Minibinder mutations at the interface with a leotiomyceta protein

The target is a carboxymuconolactone decarboxylase-like domain-containing protein from leotiomyceta.

Target sequence: MAQQPSDQVLLGAQMRREFMGKSYHLNCKRMSWLIIPQKDDIFSNTSREYIVEVCFSSYARPGLKFRDRSLMNIAILTALNRGPELRIHITAALHNGLTEEEICEACRHTMVYCGVPAGRDALLIASDVVSSVDNQRKA

Starting binder sequence: MEEAILAAMQGDIDALKPHKDNLYFVVETVENIVIDKHGLDPDNGDEDKLITDIVREVLKRVAQ

Co-folded model of the target and the binder:
């Protein structure tokens, strides 16, 4: 039988909650200028549908731990020059158990194929994200 | 716990009924409400399951 959209939406939403953690919901709202749609219109709903139902339900697949998926995401987003999404996924990487030292090395390693400017931008974003998370933990 | 939260958010459920055909908007709105207003923690496995249960129930109720 064909699955209803609500079943895959619930799975994708659950994976997003688990992959991104509670701090995603708190931090993403304060940075609402990011790519997260806030409207109920056809353009926003098209994006929201694919992100939740398709993209995040993929995180339920076995074979890669969330931390390994976070490493891949950092590399891909650095290569694509997607700063806003990179910020979100560095935050998720901390949630999924990557240390700031591991994140720093990952960003540095992207220079091998992406070049110094791309990796330097990733390092700057990572520095800013780590500072923001540290301040929230101290508060 | 589920029943108490659903009762406390009845006004929010009513406000979501015009959006019944957009499951994704309803899901995100319910998640934000139960995490922000009702303190459910998605980092806690039992509470994360409760979030899913509440979302599922609200989807049923807004569908009329």
């Amino acid at each position: 039988m064909a699955q209803q959209p609500s079943d895959q939406v619930l799975l994708g939403a659950q994976m997003r909650r688990e992959f991104m953690g509670k701090s995603y919901h708190l931090n993403c709202k304060r940075m609402s200028w990011l790519i997260i749609p806030q409207k109920d219109d056809i353009f926003s709903n098209t994006s929201r549908e694919y992100i939740v139902e398709v993209c995040f339900s993929s995180y339920a697949r076995p074979g890669l731990k969330f931390r390994d998926r976070s490493l891949m995401n950092i590399a891909i987003l650095t290569a694509l020059n997607r700063g806003p999404e990179l910020r979100i996924h560095i935050t998720a990487a901390l949630h999924n158990g990557l240390t700031e030292e591991e994140i720093c090395e990952a960003c540095r390693h992207t220079m091998v194929y992406c070049g110094v400017p791309a990796g330097r931008d990733a390092l700057l974003i990572a520095s800013d994200v780590v500072s923001s998370v540290d301040n929230q933990r101290k508060a | 716990m589920e029943e108490a939260i659903l009762a406390a958010m009845q006004g929010d459920i009513d406000a979501l009924k015009p959006h019944k055909d957009n499951l994704y908007f309803v899901v995100e709105t319910v998640e934000n409400i139960v995490i922000d207003k009702h303190g459910l923690d998605p980092d806690n496995g039992d509470e994360d399951k409760l979030i899913t249960d509440i979302v599922r129930e609200v989807l049923k109720r807004v569908a009329q």

All structures and binding outcomes here are computed predictions, not measurements.

What happens when the starting design takes the mutation Asp48Leu, in its third helix?

Result: The mutation is predicted to impair binding severely. Binder Asp48 forms a salt bridge with target Arg17, although it also lies near the like charge of target Glu18. Leucine is similar in size but cannot pair with arginine, and the mutant has no reliable placement on the target. Losing the bridge probably outweighs any relief from repulsion.

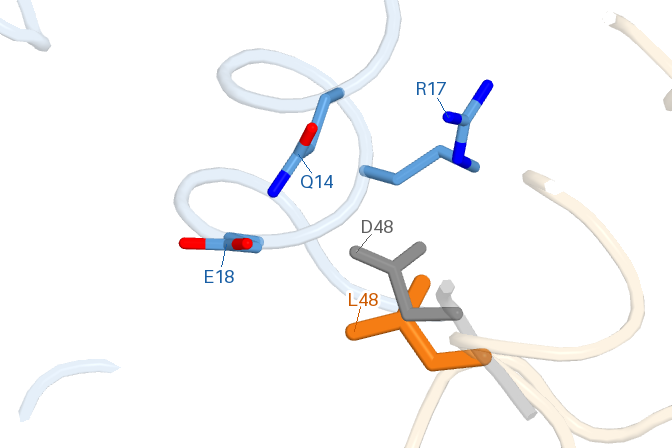
Asp48Leu beside target Gln14, Arg17 and Glu18, with the old side chain in gray, the new one in orange and target residues in blue. Dashes in these pictures mark polar contacts in a single prediction; the discussion ignores those that don't recur across predictions.

How does the starting design fare with an aromatic residue there, Asp48Tyr?

Result: This mutant comes out far behind in the prediction. Tyrosine offers a hydroxyl and a ring that could in principle stack against target Arg17, but no convincing complex emerges. Neither feature appears to replace the carboxylate.

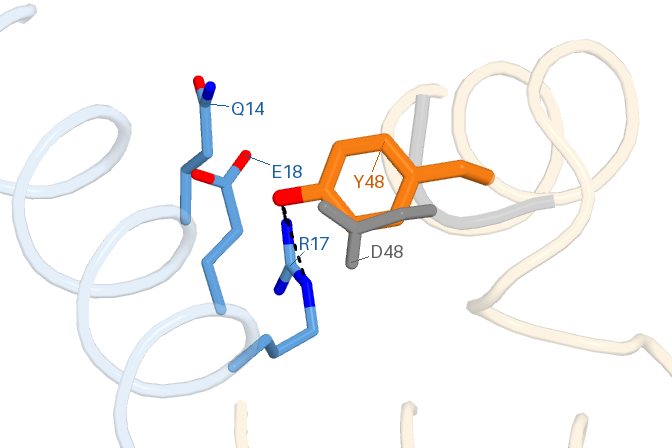
Asp48Tyr with target Gln14, Arg17 and Glu18.

What does a small side chain at the same position, Asp48Ala, do?

Result: It is expected to reduce affinity greatly, so the starting design stays. Again the binding geometry is uncertain. Alanine is unlikely to crowd anything, which suggests that these three mutants suffer from the missing polar contact with target Arg17 more than from bulk.

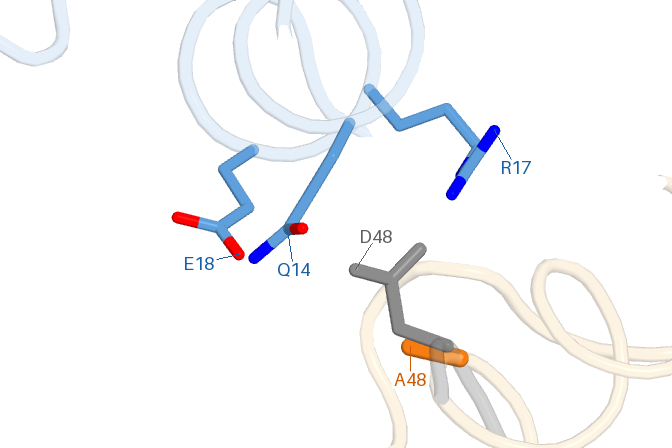
Asp48Ala near target Gln14, Arg17 and Glu18.

What follows from Tyr24Thr/Thr29Tyr, both in the binder's second helix?

Result: The pair is predicted to improve binding and is carried forward in the best design so far. Binder Thr24 rests against target Val9, Arg48, Glu49 and Val52, as the tyrosine does, but gives up the packing and hydrogen bond with target Glu53. Binder Tyr29 only grazes target Gln38, where threonine has no lasting contact. A compact residue may fit position 24 more easily, though this mutant cannot separate the two mutations.

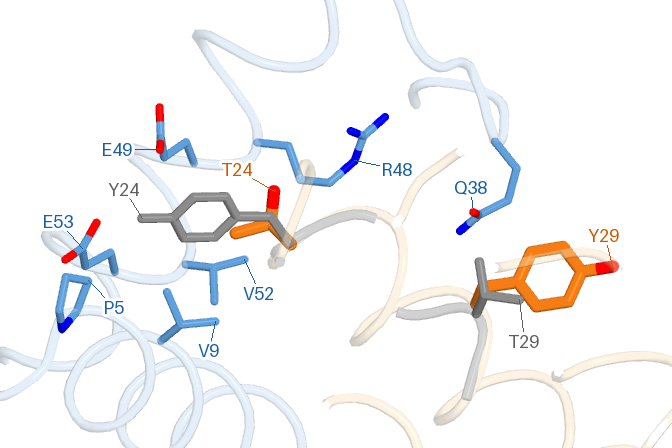
Tyr24Thr/Thr29Tyr with target Val9, Gln38, Arg48, Glu49, Val52 and Glu53.

How does adding Ile35Met/Asp48Glu, in the second and third helices, affect that design?

Result: Predicted binding is about the same, and neither mutation is kept. Binder Glu48 preserves the salt bridge to target Arg17 and stays close to Glu18, but lacks the aspartate's backbone hydrogen bond to Arg17. Binder Met35 lies against target Lys22 and His25, whereas isoleucine meets His25 and Leu26. Position 48 seems to tolerate extra length when its negative charge remains.

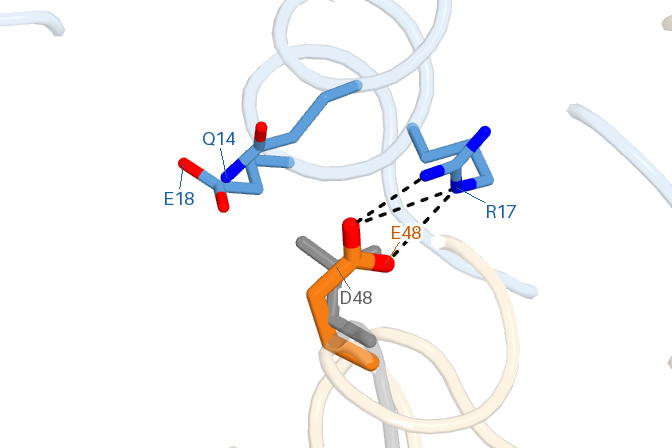
Asp48Glu alongside target Gln14, Arg17 and Glu18.

What is the effect of Tyr29Glu/Glu31Lys, in the binder's second helix?

Result: The mutant falls far behind the best design so far in the prediction, with no dependable bound arrangement. Binder Glu31 forms salt bridges with target Arg16 and Arg17, so a lysine would face two positive charges. That reversal is a likelier cause than losing the faint contact of binder Tyr29 with target Gln38, but neither mutation is tested alone.

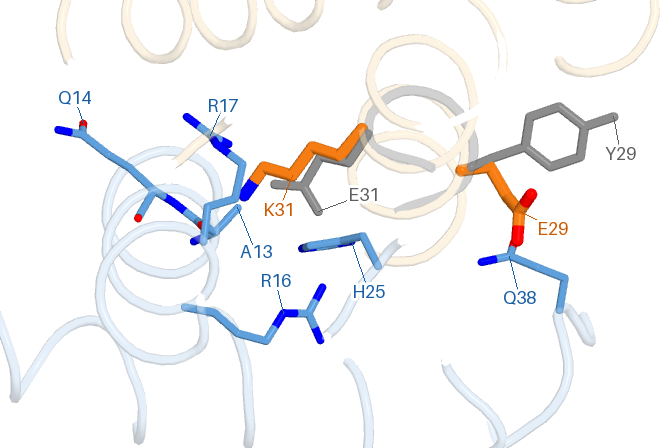
Tyr29Glu/Glu31Lys overlaid on the earlier design's pose, with target Arg16, Arg17, His25 and Gln38.

What happens when Glu28Asp shortens an acidic side chain in the second helix?

Result: The mutation is expected to enhance affinity, and it joins Thr24 and Tyr29 in the best design so far. Binder Asp28 keeps the salt bridges to target Arg16 and Arg48 while dropping the glutamate's contact with Gln38. Elsewhere, binder Asp43 gains a hydrogen bond to the backbone of target Lys22. The shorter acid may hold the same partners with less flexibility to lose on binding.

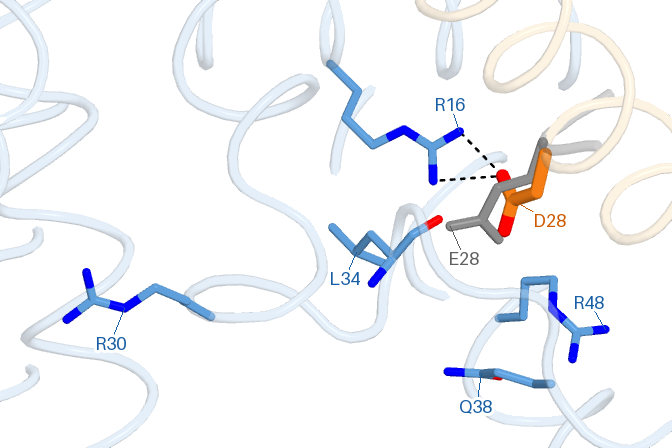
Glu28Asp among target Arg16, Gln38 and Arg48.

How does the design respond to Asn32Asp, one turn farther along that helix?

Result: Expected affinity hardly changes, and Asn32 stays. The binder's asparagine only brushes target Ile36, and the aspartate has an equally marginal contact with target His25. The added charge finds no salt bridge, which may be why it matters so little.

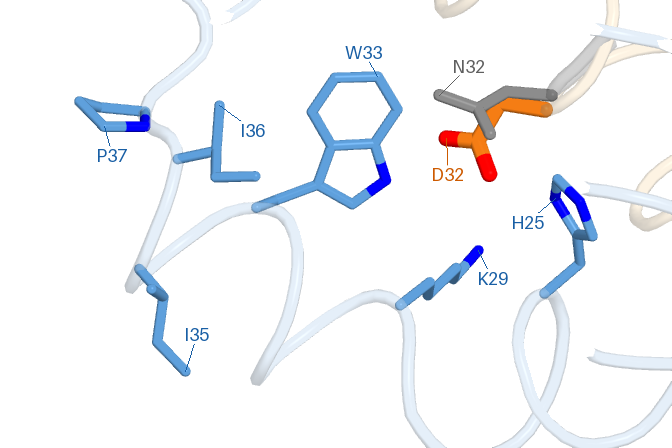
Asn32Asp with target His25, Lys29 and Ile36.

What does Thr24Tyr, which restores the starting residue in the second helix, do to the best design so far?

Result: It is predicted to impair binding strongly. Binder Tyr24 touches target Val9, Arg48, Glu49 and Val52 just as threonine does, and even adds a hydrogen bond to Glu53, so the contacts do not explain the loss. This single mutation does show that threonine is favored here in this design, perhaps because the large ring is harder to accommodate.

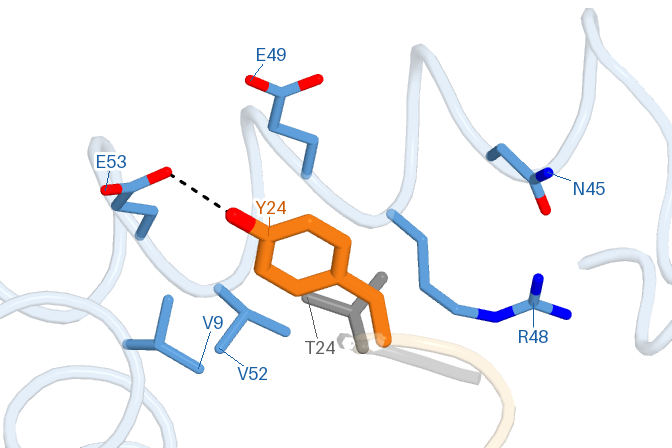
Thr24Tyr amid target Val9, Arg48, Glu49, Val52 and Glu53.

How does Asn22Arg/Tyr29Thr, changing the second helix and the loop before it, compare?

Result: The mutant comes out far behind in the prediction and cannot be placed on the target with confidence. Binder Asn22 forms hydrogen bonds with target Asp40 and Asn45, which a much longer arginine may be unable to reproduce. Binder Tyr29 has no persistent target contact in the best design so far, although an indirect cost of replacing it cannot be excluded.

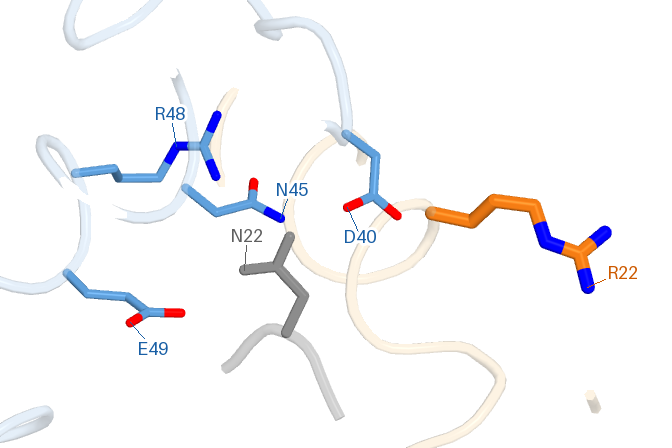
Asn22Arg superimposed on the earlier design's pose, near target Asp40, Asn45, Arg48 and Glu49.

What comes of Asn22Phe/Ile51Asp, in that loop and the third helix?

Result: A large drop in affinity is expected, and the modelled complex is unreliable. Phenylalanine cannot supply the asparagine's side-chain hydrogen bonding to target Asp40 and Asn45. Binder Ile51 lies against target Arg17, and aspartate removes that nonpolar surface even though its charge complements arginine. Either mutation could be responsible.

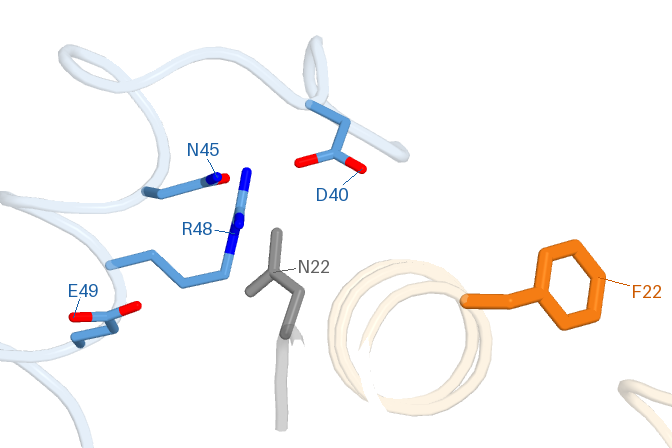
Asn22Phe laid over the earlier design's pose, with target Asp40, Asn45, Arg48 and Glu49.

What happens with Asp41Gly/Asp48Asn, which replaces one acid in a loop and another in the third helix?

Result: The pair is predicted to impair binding. Binder Asn48 forms hydrogen bonds with target Arg17 and Glu18 but has no salt bridge. Glycine gives up only the fleeting contact of binder Asp41 with target Lys22, and binder Phe25 also loses its packing against target Arg48. A neutral polar group at binder position 48 seems only a partial substitute for the charge, though the glycine may contribute by loosening the loop.

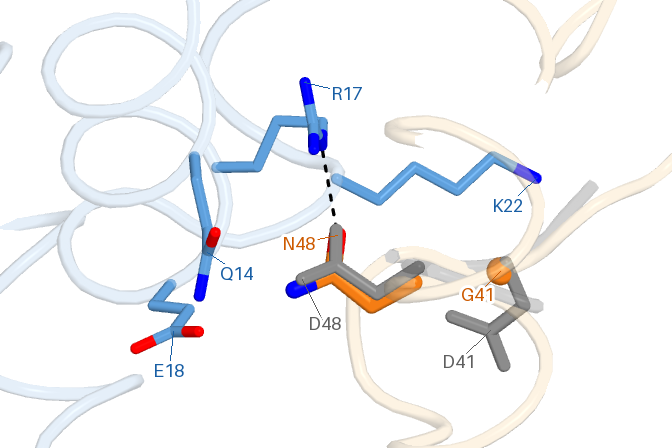
Asp41Gly/Asp48Asn with target Gln14, Arg17, Glu18 and Lys22.

How does Asp28Leu/Leu59Met, in the second and third helices, turn out?

Result: These mutations are expected to reduce affinity sharply. Binder Leu28 nestles against target Arg48 and Val52, but the salt bridges to Arg16 and Arg48 are gone. Binder Met59 trades the leucine's slight contact with target Leu10 for packing against Pro5 and a backbone hydrogen bond to Gln4. Target Leu10 now meets binder Val27 instead of Val55. The lost charge pairing is a plausible cause, although it is not isolated.

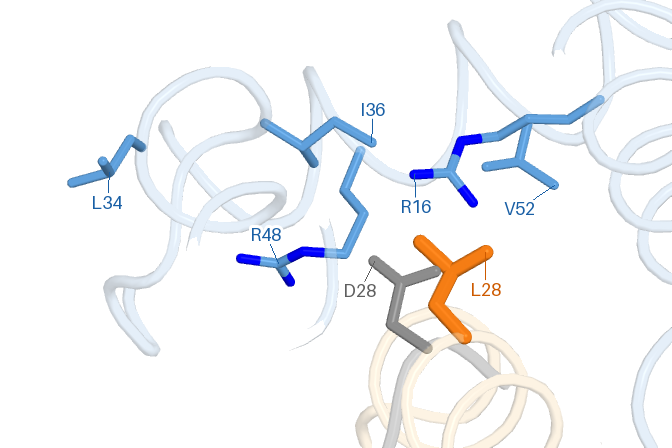
Asp28Leu beside target Arg16, Arg48 and Val52.

What do two aromatic residues in the third helix, Val55Trp/Arg56Tyr, bring?

Result: In the prediction, the mutant trails the best design so far by a wide margin. Binder Val55 and Arg56 both lean on target Leu10. Tryptophan keeps that contact and reaches target Val9, while tyrosine finds no steady partner. Binder Asp48 also loses its backbone hydrogen bond to target Arg17, hinting that the rings shift how this helix sits.

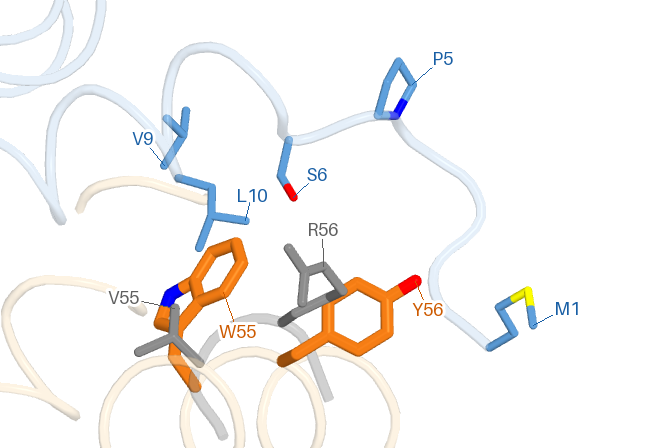
Val55Trp/Arg56Tyr near target Pro5, Ser6, Val9 and Leu10.

What is the outcome of Asp48Arg, in the same helix?

Result: Predicted binding is heavily impaired. Binder Arg48 lies against target Arg17 and Glu18, but forms no salt bridge with Glu18 and loses the aspartate's bridge and backbone hydrogen bond to Arg17. Binder Pro42 also parts from target Arg17, and new contacts elsewhere do not compensate. Of the two neighboring target charges, Arg17 appears to be the one to complement.

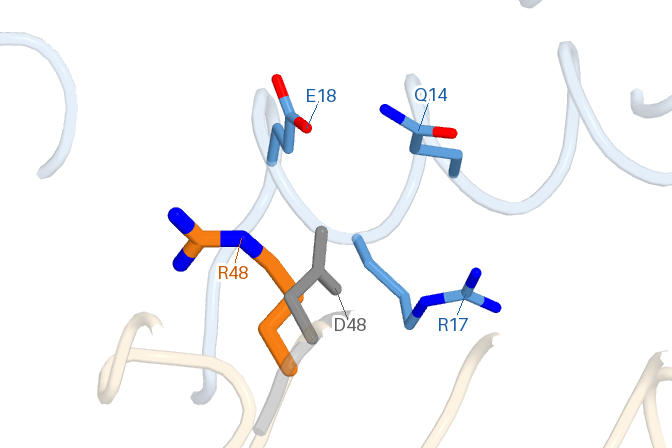
Asp48Arg with target Gln14, Arg17 and Glu18.

How does Phe25Ser/Pro42Tyr, in the second helix and the loop after it, perform?

Result: The pair is expected to reduce affinity greatly, and no trustworthy binding mode appears. Binder Phe25 packs against target Arg48, and binder Pro42 against target Arg17 and Lys22. Serine removes a broad nonpolar surface, while tyrosine puts bulk where proline constrains the loop. Both could matter, and their shares are unknown.

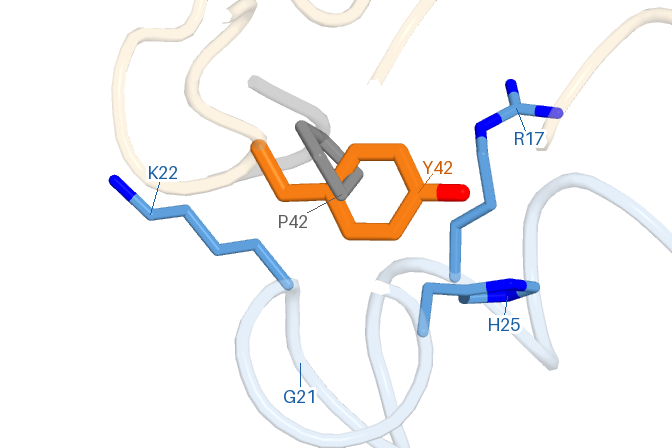
Pro42Tyr placed on the earlier design's pose, with target Arg17, Gly21, Lys22 and His25.

What follows from His19Lys/Asp48Thr, in a binder loop and the third helix?

Result: This mutant comes out behind in the prediction. Binder Lys19 forms a salt bridge with target Asp40, replacing the histidine's hydrogen bond and packing. Binder Thr48 keeps the backbone hydrogen bond to target Arg17, but an ordinary hydrogen bond takes the place of the salt bridge. As with asparagine, a polar contact may soften the loss of charge, though the effect of Lys19 is not separated.

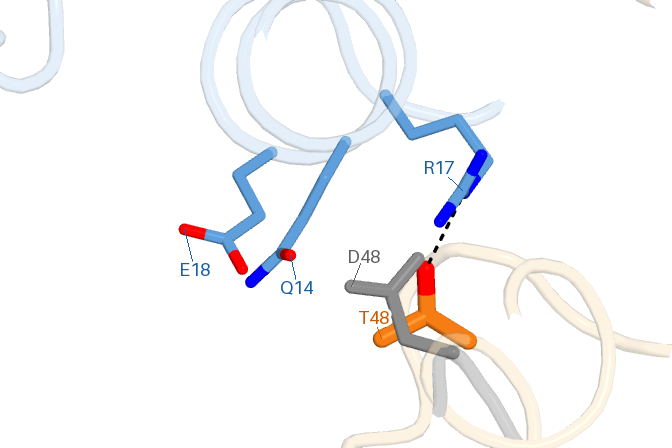
Asp48Thr next to target Gln14, Arg17 and Glu18.

What does Lys60Asn, near the end of the third helix, do?

Result: It leaves predicted binding essentially unchanged and is not kept. Neither lysine nor asparagine makes a lasting contact with the target, consistent with a position outside the interface.

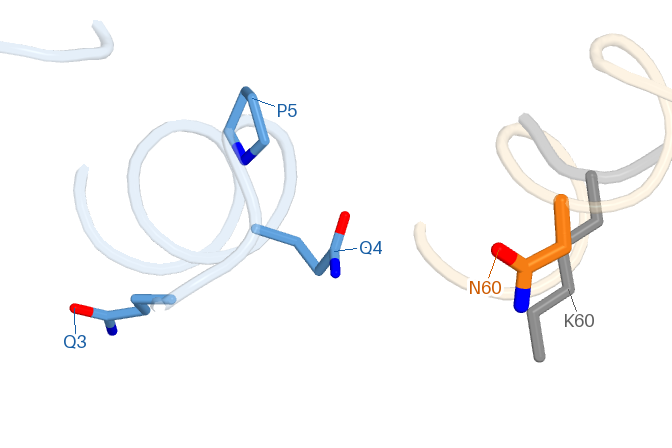
Lys60Asn with target Gln3, Gln4 and Pro5.

The best design overall carries Tyr24Thr/Glu28Asp/Thr29Tyr. It comes out far ahead of the starting design in the prediction, with a confidently modelled interface.

Final binder sequence: MEEAILAAMQGDIDALKPHKDNLTFVVDYVENIVIDKHGLDPDNGDEDKLITDIVREVLKRVAQ

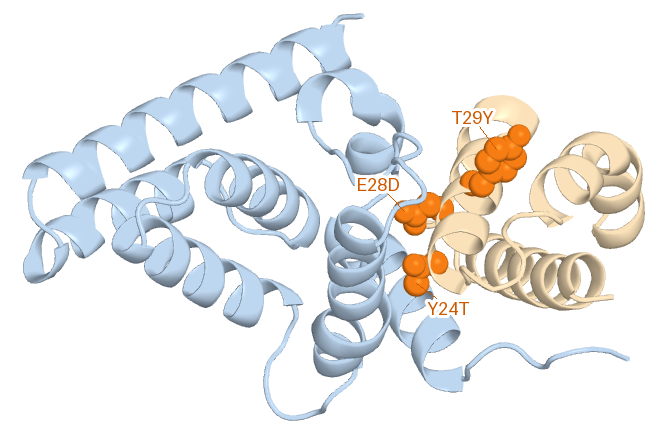
The whole final complex, with the target in pale blue, the binder in pale orange and the side chains that differ from the start as orange spheres.

The predictions favor a binder that meets target Arg16, Arg17 and Arg48 with acidic side chains. Binder Asp28 pairs with Arg16 and Arg48 and is preferred to glutamate, while binder Glu31 pairs with Arg16 and Arg17. Binder position 48 has the clearest evidence: it fares best with an acid facing target Arg17. Mutants with asparagine or threonine there fall behind, and those with leucine, tyrosine, alanine or arginine fall far behind.

Around these charges, the predictions favor compact threonine over tyrosine at binder position 24, against target Val9, Arg48, Glu49 and Val52. On the weaker evidence of paired mutations, they also favor keeping hydrogen bonds from binder Asn22 to target Asp40 and Asn45, nonpolar packing from binder Phe25, Pro42 and Ile51 against the target arginines, and binder Val55 and Arg56 against target Leu10. Binder Tyr29 has no demonstrated benefit of its own, and positions 32 and 60 tolerate the changes tried. The things to avoid are removing or reversing the charges that face the arginines, and adding large rings at the interface merely to gain contacts.